Scientist: Our target is a HIT domain-containing protein from Cohaesibacter, with this sequence: MSQFTLDPQLGADSLPLLELDLCTLRVMNDATYPWILMVPKQAGLAELIDLSIEDQHRLTDEIRAVSTALQAVTKCDKLNVAALGNMVRQLHIHVIARFEGDAAWPGPVWGKVPAVAYDEMDGNALIADMKRAIMAEL

The binder is a nanobody, starting from this sequence: QVQLVESGGGLVQPGGSLRLSCAASRSITSNMTVGWYRQAPGKERESVASHMAYGFTVYADSVKGRFTISRDNAKNTVYLQMNSLKPEDTAVYYCTTSNLKDGEKSWGQGTQVTVSS

The two are predicted to dock like this:
């Protein structure tokens, strides 16, 4: 089976956003930080280096588009881009808008505060704006 | 615990404008979501406008283009500018803030807005 399947934990923790050529994009369901999850749609990936060199470059291009869009939508002070695979083995990339004074500043977002689910109106609006902004960067 | 006090409500004719203010007893930081809800007689409370921590604003469809939420963190104040008011906007308006630690909302006591000929 060469079929890609999103890790159940990543699916449970996030909301659908957009499908790109390489990655499926999701919004982490934590209203504390504007936070995009990028998952390359290839079976069996655990590490960035499991991608072909060509697809590593393609991943970088998609990270640029998502990062540029996230900055434009949120006007964040900083972006954090990370891949952490100890808890969830499937390769996934975090792109997080950070603000001075946010709940975790100046540290990373993990382990600081419990996730706060988006209200439906708020989550839908963020998704709509992010779709528009990402499409403009493609 | 944040205490919220709304003001600026009143009686206004259709097509008129009002500006609601919400004073907070403690700092409203840039990493809080603030919002306005309303409750008309005999109806459930509904979300009207939300100003998310990162500056993104959201409005109910019924008020888009007529209402504007804003905040002044230096004054610990949230505003709702209401233009082109209609009788269906008649309600008690509540200011809210969300605590980032656990998503717990604080609510004000409300201010009455009545739109009537």
């Amino acid at each position: 089976m060469s079929q890609f399947t999103l890790d159940p934990q990543l699916g449970a923790d996030s909301l659908p956003l957009l499908e790109l050529d390489l990655c499926t994009l999701r919004v982490m369901n934590d209203a504390t930080y504007p936070w995009i999850l990028m998952v390359p749609k290839q079976a069996g990936l655990a590490e960035l280096i499991d991608l072909s060199i060509e697809d590593q470059h393609r991943l970088t291009d998609e990270i640029r588009a998502v990062s540029t869009a996230l900055q434009a939508v949120t006007k964040c002070d900083k972006l954090n881009v990370a891949a952490l695979g100890n808890m969830v083995r499937q390769l996934h990339i975090h792109v997080i808008a950070r603000f001075e004074g946010d709940a975790a500043w100046p540290g990373p977002v993990w382990g600081k505060v419990p996730a706060v689910a988006y209200d439906e109106m708020d989550g839908n609006a963020l998704i709509a704006d992010m779709k528009r902004a990402i499409m403009a960067e493609l | 615990q944040v205490q919220l006090v709304e003001s600026g409500g009143g009686l206004v004719q259709p097509g008129g404008s009002l500006r609601l203010s919400c004073a907070a007893s403690r700092s409203i930081t840039s990493n809080m979501t603030v919002g306005w809800y309303r409750q008309a007689p005999g109806k459930e409370r509904e979300s009207v406008a939300s100003h998310m921590a990162y500056g993104f604003t959201v409005y109910a469809d019924s008020v888009k283009g007529r209402f504007t939420i804003s905040r002044d963190n230096a004054k610990n104040t949230v505003y709702l500018q209401m233009n082109s008011l209609k009788p269906e906007d008649t309600a008690v308006y509540y200011c809210t803030t969300s605590n980032l630690k656990d998503g717990e909302k604080s609510w004000g006591q409300g201010t009455q807005v009545t739109v009537s000929s």

Where does it sit?

Colleague: On a patch of target helix that includes Met121, Asp122, Ala125 and Leu126, and on loops carrying target Phe99, Asp102 and Asp119. Numbering is sequential along each chain, without an antibody scheme. All the structures and outcomes here are computed, not measured.

Scientist: Does Tyr54→Asn, in CDR2, weaken or strengthen the binder's grip?

Colleague: It weakens the predicted grip. Tyrosine lies against target Phe99, while the asparagine variant has no reliable placement. A small polar group probably cannot replace the ring.

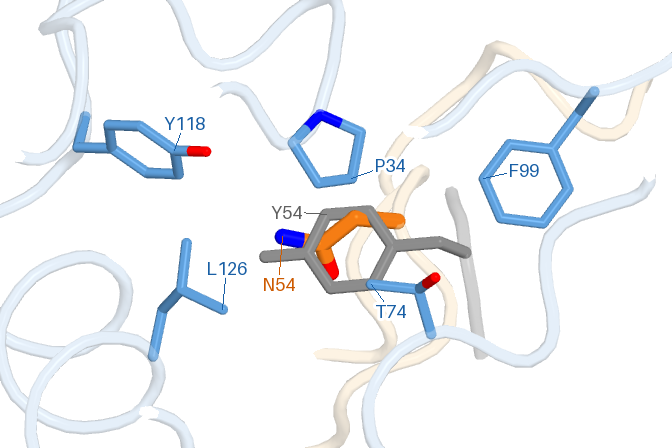
Tyr54→Asn overlaid on the earlier pose, with the old side chain gray, the new one orange, and target residues including Pro34 and Phe99 blue. Dashes in these pictures mark polar contacts in a single prediction; the discussion ignores those that don't recur across predictions.

Scientist: Is Val58→Tyr, in CDR2, tolerated without loss of affinity?

Colleague: No, predicted affinity falls. Valine rests on Met121 and Ala125 of the target helix. Tyrosine may be too bulky there, though its pose is uncertain.

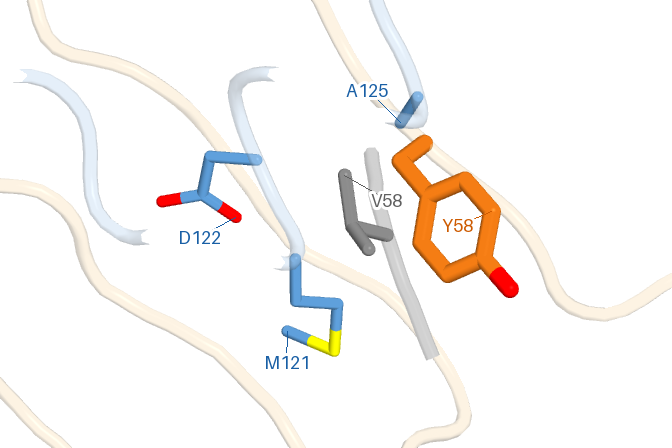
Val58→Tyr near target Met121, Asp122 and Ala125.

Scientist: Does Tyr54→Arg make the binder stickier?

Colleague: No, it is predicted to be less sticky, and no dependable pose emerges. With both asparagine and arginine falling short, target Phe99 seems to prefer an aromatic partner.

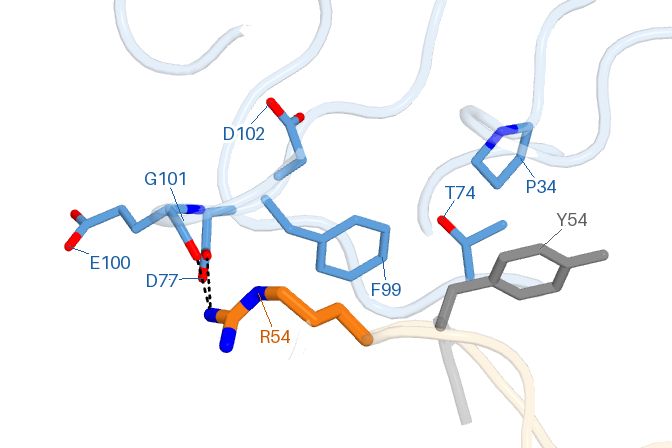
Tyr54→Arg near target Phe99, Glu100 and Asp102.

Scientist: Does Ser30→Arg, in CDR1, loosen or tighten the grip?

Colleague: Neither, the modelled grip is essentially unchanged, so serine stays. It only grazes target Glu100, and arginine's placement is too uncertain to suggest a salt bridge.

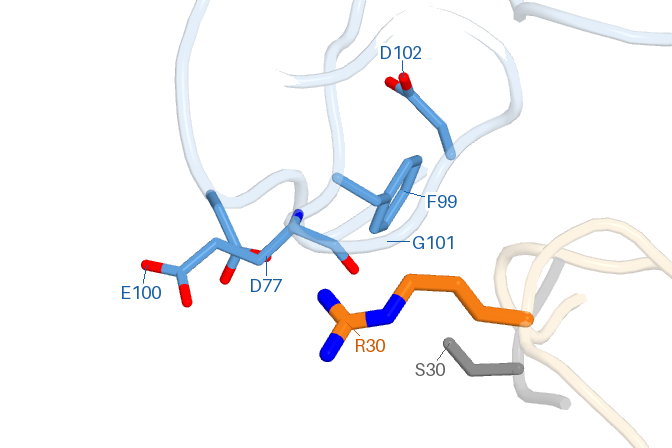
Ser30→Arg overlaid on the earlier pose, near target Asp77, Glu100 and Asp102.

Scientist: Is Asn31→Leu, also in CDR1, tolerated?

Colleague: Yes, and predicted affinity even improves, making this the running best. Asparagine sits against target Asp102, whereas leucine meets target Phe99 and Gly101. Covering the aromatic ring with a nonpolar side chain plausibly helps.

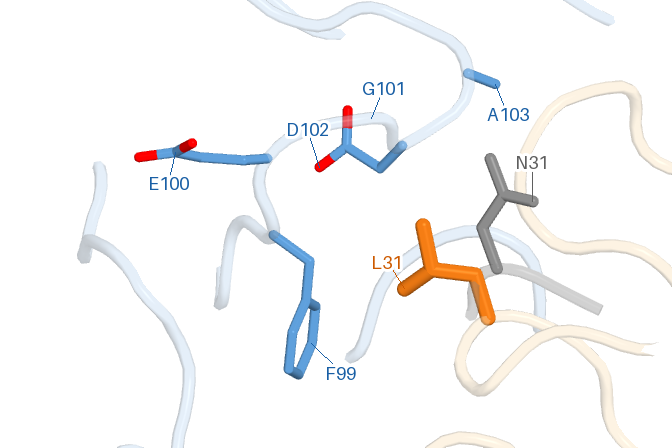
Asn31→Leu near target Phe99, Gly101 and Asp102.

Scientist: Does adding Ser98→Thr, in CDR3, make it stickier?

Colleague: Yes, far stickier in the prediction, and it is carried forward. Either residue only brushes target Val116. Elsewhere, binder Leu100 gains a backbone hydrogen bond to target Thr32, while binder Phe56 loses contact with target Val73. Threonine's branched side chain may act indirectly by settling the loop.

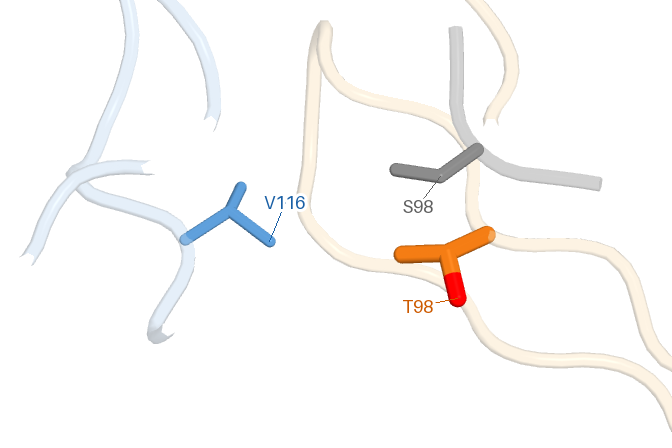
Ser98→Thr near target Val116.

Scientist: Does Val58→Phe weaken or strengthen the hold?

Colleague: It weakens the predicted hold. The ring keeps target Ala125 but trades target Met121 for Asp122 and Leu126. Both aromatics tried here do worse, suggesting that compact valine fits this helix better.

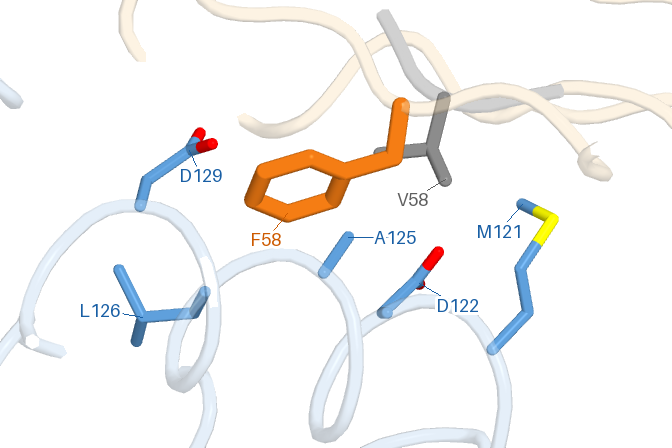
Val58→Phe near target Met121, Asp122, Ala125 and Leu126.

Scientist: Is Tyr54→Met + Leu100→Tyr, spanning CDR2 and CDR3, tolerated?

Colleague: No, computed affinity drops sharply. In the running best, binder Tyr54 hydrogen-bonds to the backbone of target Thr32 and lies against target Phe99 and Asp102. Binder Leu100 covers target Ala31, Thr32 and Val116. The variant has no trustworthy pose. Methionine lacks the hydroxyl and tyrosine may crowd the leucine's site, so either could be responsible.

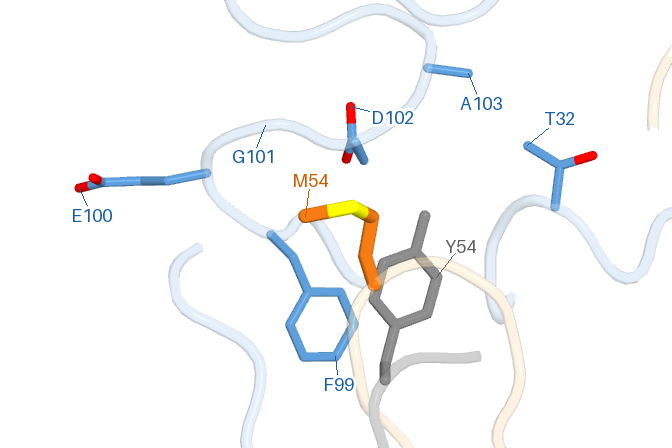
Tyr54→Met near target Thr32, Phe99 and Asp102.

Scientist: Does Ser50→Tyr + Tyr59→Met, both in CDR2, make the binder stickier?

Colleague: No, it is predicted to be far less sticky, with no clear placement. Binder Ser50 hydrogen-bonds to target Asp122, while binder Tyr59 hardly reaches target Met121. I suspect the large ring replacing serine, but this pair cannot separate the effects.

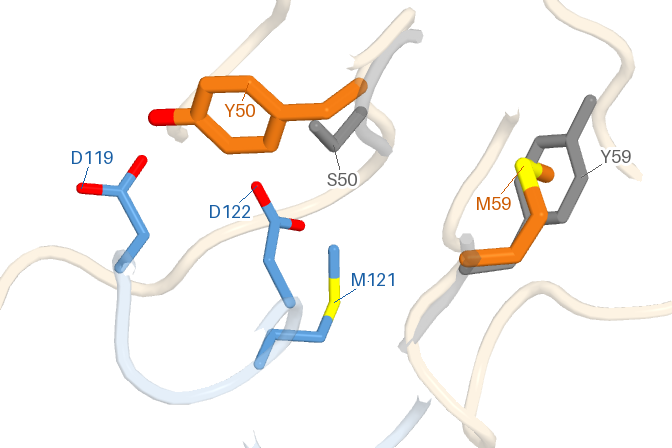
Ser50→Tyr + Tyr59→Met overlaid on the earlier pose, near target Asp119, Met121 and Asp122.

Scientist: Does Met52→His + Phe56→Thr, in the same loop, weaken or strengthen the grip?

Colleague: It greatly weakens the modelled grip. Beforehand, methionine leans on target Asp122 and phenylalanine has no consistent partner. Afterward, histidine hydrogen-bonds to the backbone of target Ala125, and threonine to target Asp129 and Arg132. But the binder shifts, and its Leu100 loses the bond to target Thr32 and the contact with target Val116. The new polar bonds apparently cannot repay that loss.

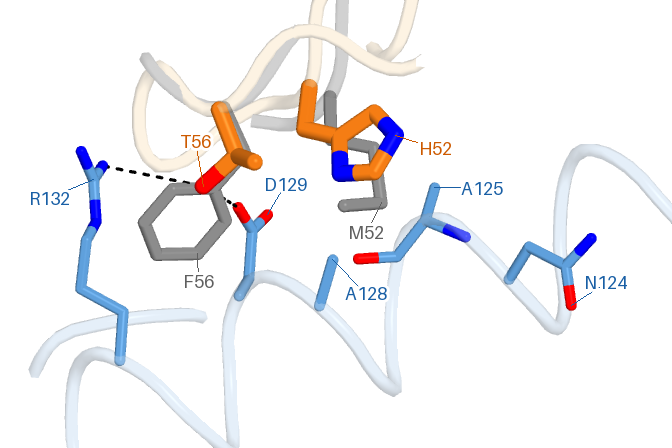
Met52→His + Phe56→Thr near target Ala125, Asp129 and Arg132, with the old binder overlaid on the new pose.

Scientist: Is Thr33→Glu, in CDR1, tolerated without loss of affinity?

Colleague: No, affinity is expected to fall. Threonine skims target Asp122, whereas glutamate brings its own negative charge close to that acid, probably causing repulsion.

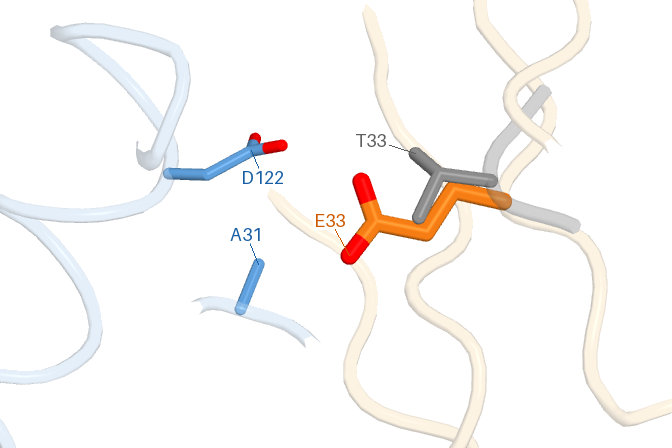
Thr33→Glu near target Ala31 and Asp122.

Scientist: Does Leu31→Ile + Leu100→Ala make it stickier?

Colleague: No, far less sticky by prediction. Binder Leu31 by now rests on target Asp102, and isoleucine does too. Alanine gives up leucine's packing and its backbone bond to target Thr32, merely brushing target Val113 and Val116. That points toward the shortened CDR3 side chain, although neither substitution is tested alone.

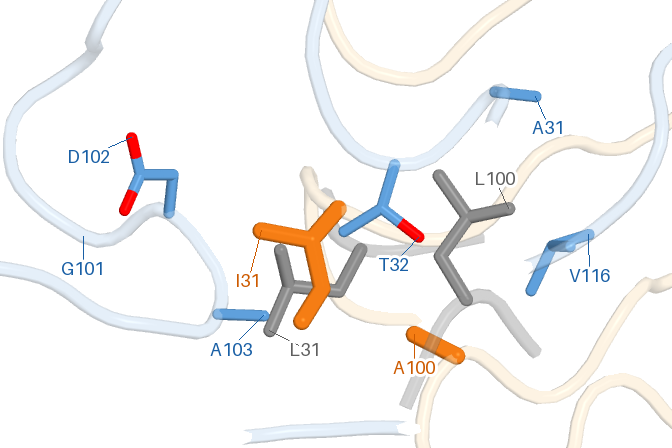
Leu31→Ile + Leu100→Ala near target Ala31, Thr32, Asp102 and Val116.

Scientist: Does Ser50→Gly loosen or tighten the hold?

Colleague: It loosens the predicted hold severely. Glycine has no hydroxyl to bond with target Asp122 and scarcely reaches the helix. This single substitution suggests the hydrogen bond matters, though added backbone flexibility could also hurt.

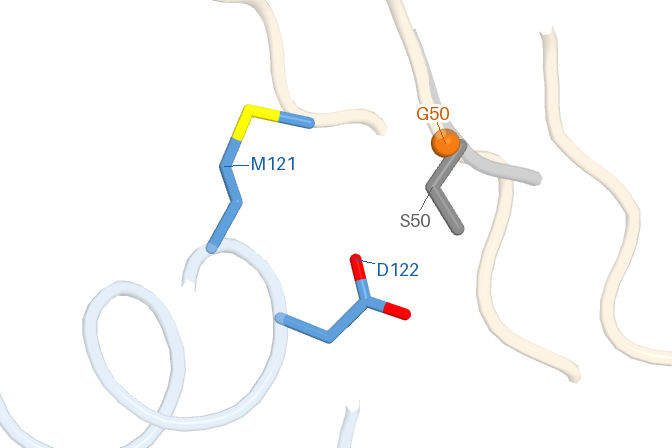
Ser50→Gly near target Met121 and Asp122.

Scientist: Is Met52→Leu tolerated?

Colleague: Yes, with predicted affinity about the same. Both side chains lie against target Asp122, so similar nonpolar bulk seems sufficient. The running best keeps methionine.

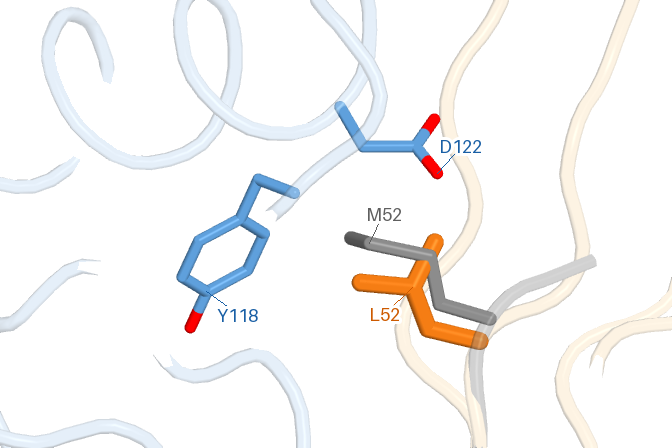
Met52→Leu near target Tyr118 and Asp122.

Scientist: Does Phe56→Met + Lys101→Glu, in CDR2 and CDR3, make the binder stickier?

Colleague: Yes, it is modelled as stickier, and both join the running best. Where phenylalanine has no lasting contact, methionine settles against target Ala125, Leu126 and Asp129, perhaps because its flexible chain follows the helix. Binder residue 101 only grazes target Val113 and Pro114 either way. The new packing is a plausible reason, but the gain belongs to the pair.

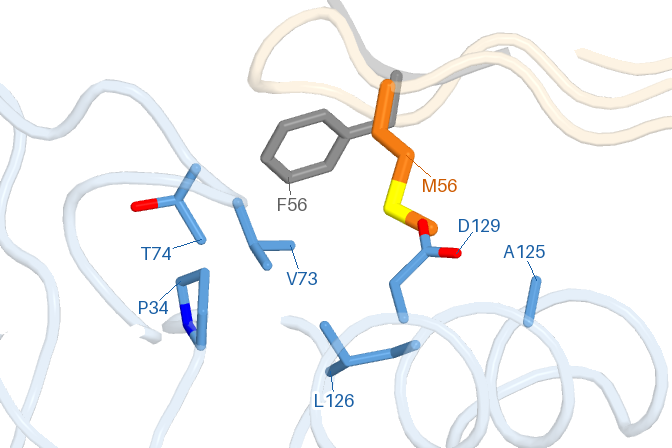
Phe56→Met near target Ala125, Leu126 and Asp129.

Scientist: Does Lys105→Ser, in CDR3, weaken or strengthen the grip?

Colleague: It weakens the computed grip drastically. Lysine forms a salt bridge with target Asp119, while short, neutral serine finds no regular partner, and the binder adopts a different pose. The charge pair probably helps set its orientation.

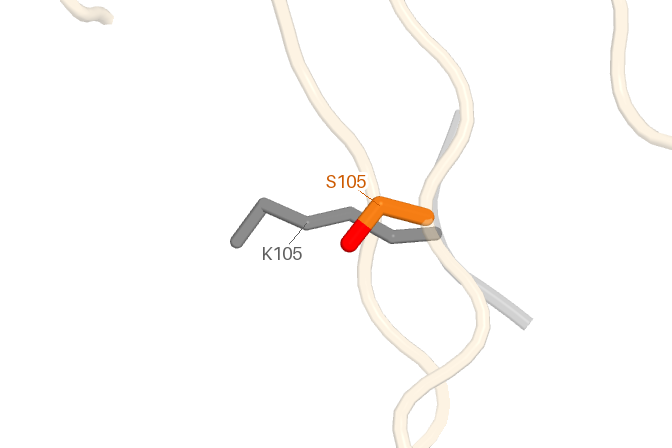
Lys105→Ser, with the old binder overlaid on the new pose.

Scientist: Is Asn99→Gln + Glu101→Ile, both in CDR3, tolerated?

Colleague: No, predicted affinity falls steeply. Asparagine lightly touches target Val116, and glutamate target Val113 and Pro114, while neither replacement keeps a stable contact. Such faint contacts do not explain so large a loss.

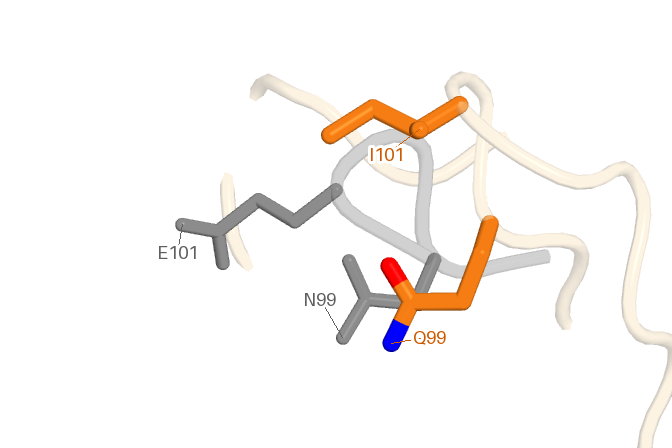
Asn99→Gln + Glu101→Ile, with the old binder overlaid on the new pose.

Scientist: Which design is best overall?

Colleague: The one carrying Asn31→Leu + Phe56→Met + Ser98→Thr + Lys101→Glu. It is predicted to bind far better than the start, with a confidently modelled interface. Its sequence is: QVQLVESGGGLVQPGGSLRLSCAASRSITSLMTVGWYRQAPGKERESVASHMAYGMTVYADSVKGRFTISRDNAKNTVYLQMNSLKPEDTAVYYCTTTNLEDGEKSWGQGTQVTVSS

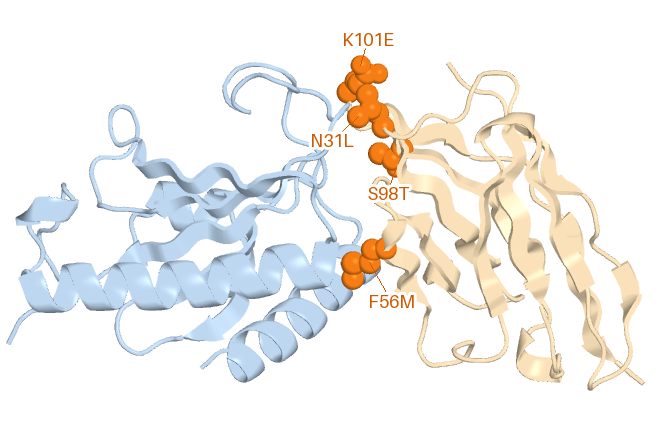
The final complex, with the target pale blue, the binder pale orange, and side chains that differ from the start as orange spheres.

Scientist: So what does this target want from a binder?

Colleague: The predictions favor specific partners for two target acids: a small hydroxyl at binder position 50 for Asp122, and a positive charge at binder position 105 for Asp119. Along the target helix, they favor moderate nonpolar side chains on the binder: methionine or leucine at 52, valine at 58, and methionine at 56, which arrives together with Glu101.

Against the target loops, they favor binder Leu31, Tyr54 and Leu100. The tyrosine and Leu100 both combine packing with a hydrogen bond to target Thr32, and binder Thr98 may support that arrangement indirectly.

On the binder, they argue against aromatics at 58, an acid at 33, removing the ring at 54, and accepting new polar contacts at the cost of Leu100's hold on the target.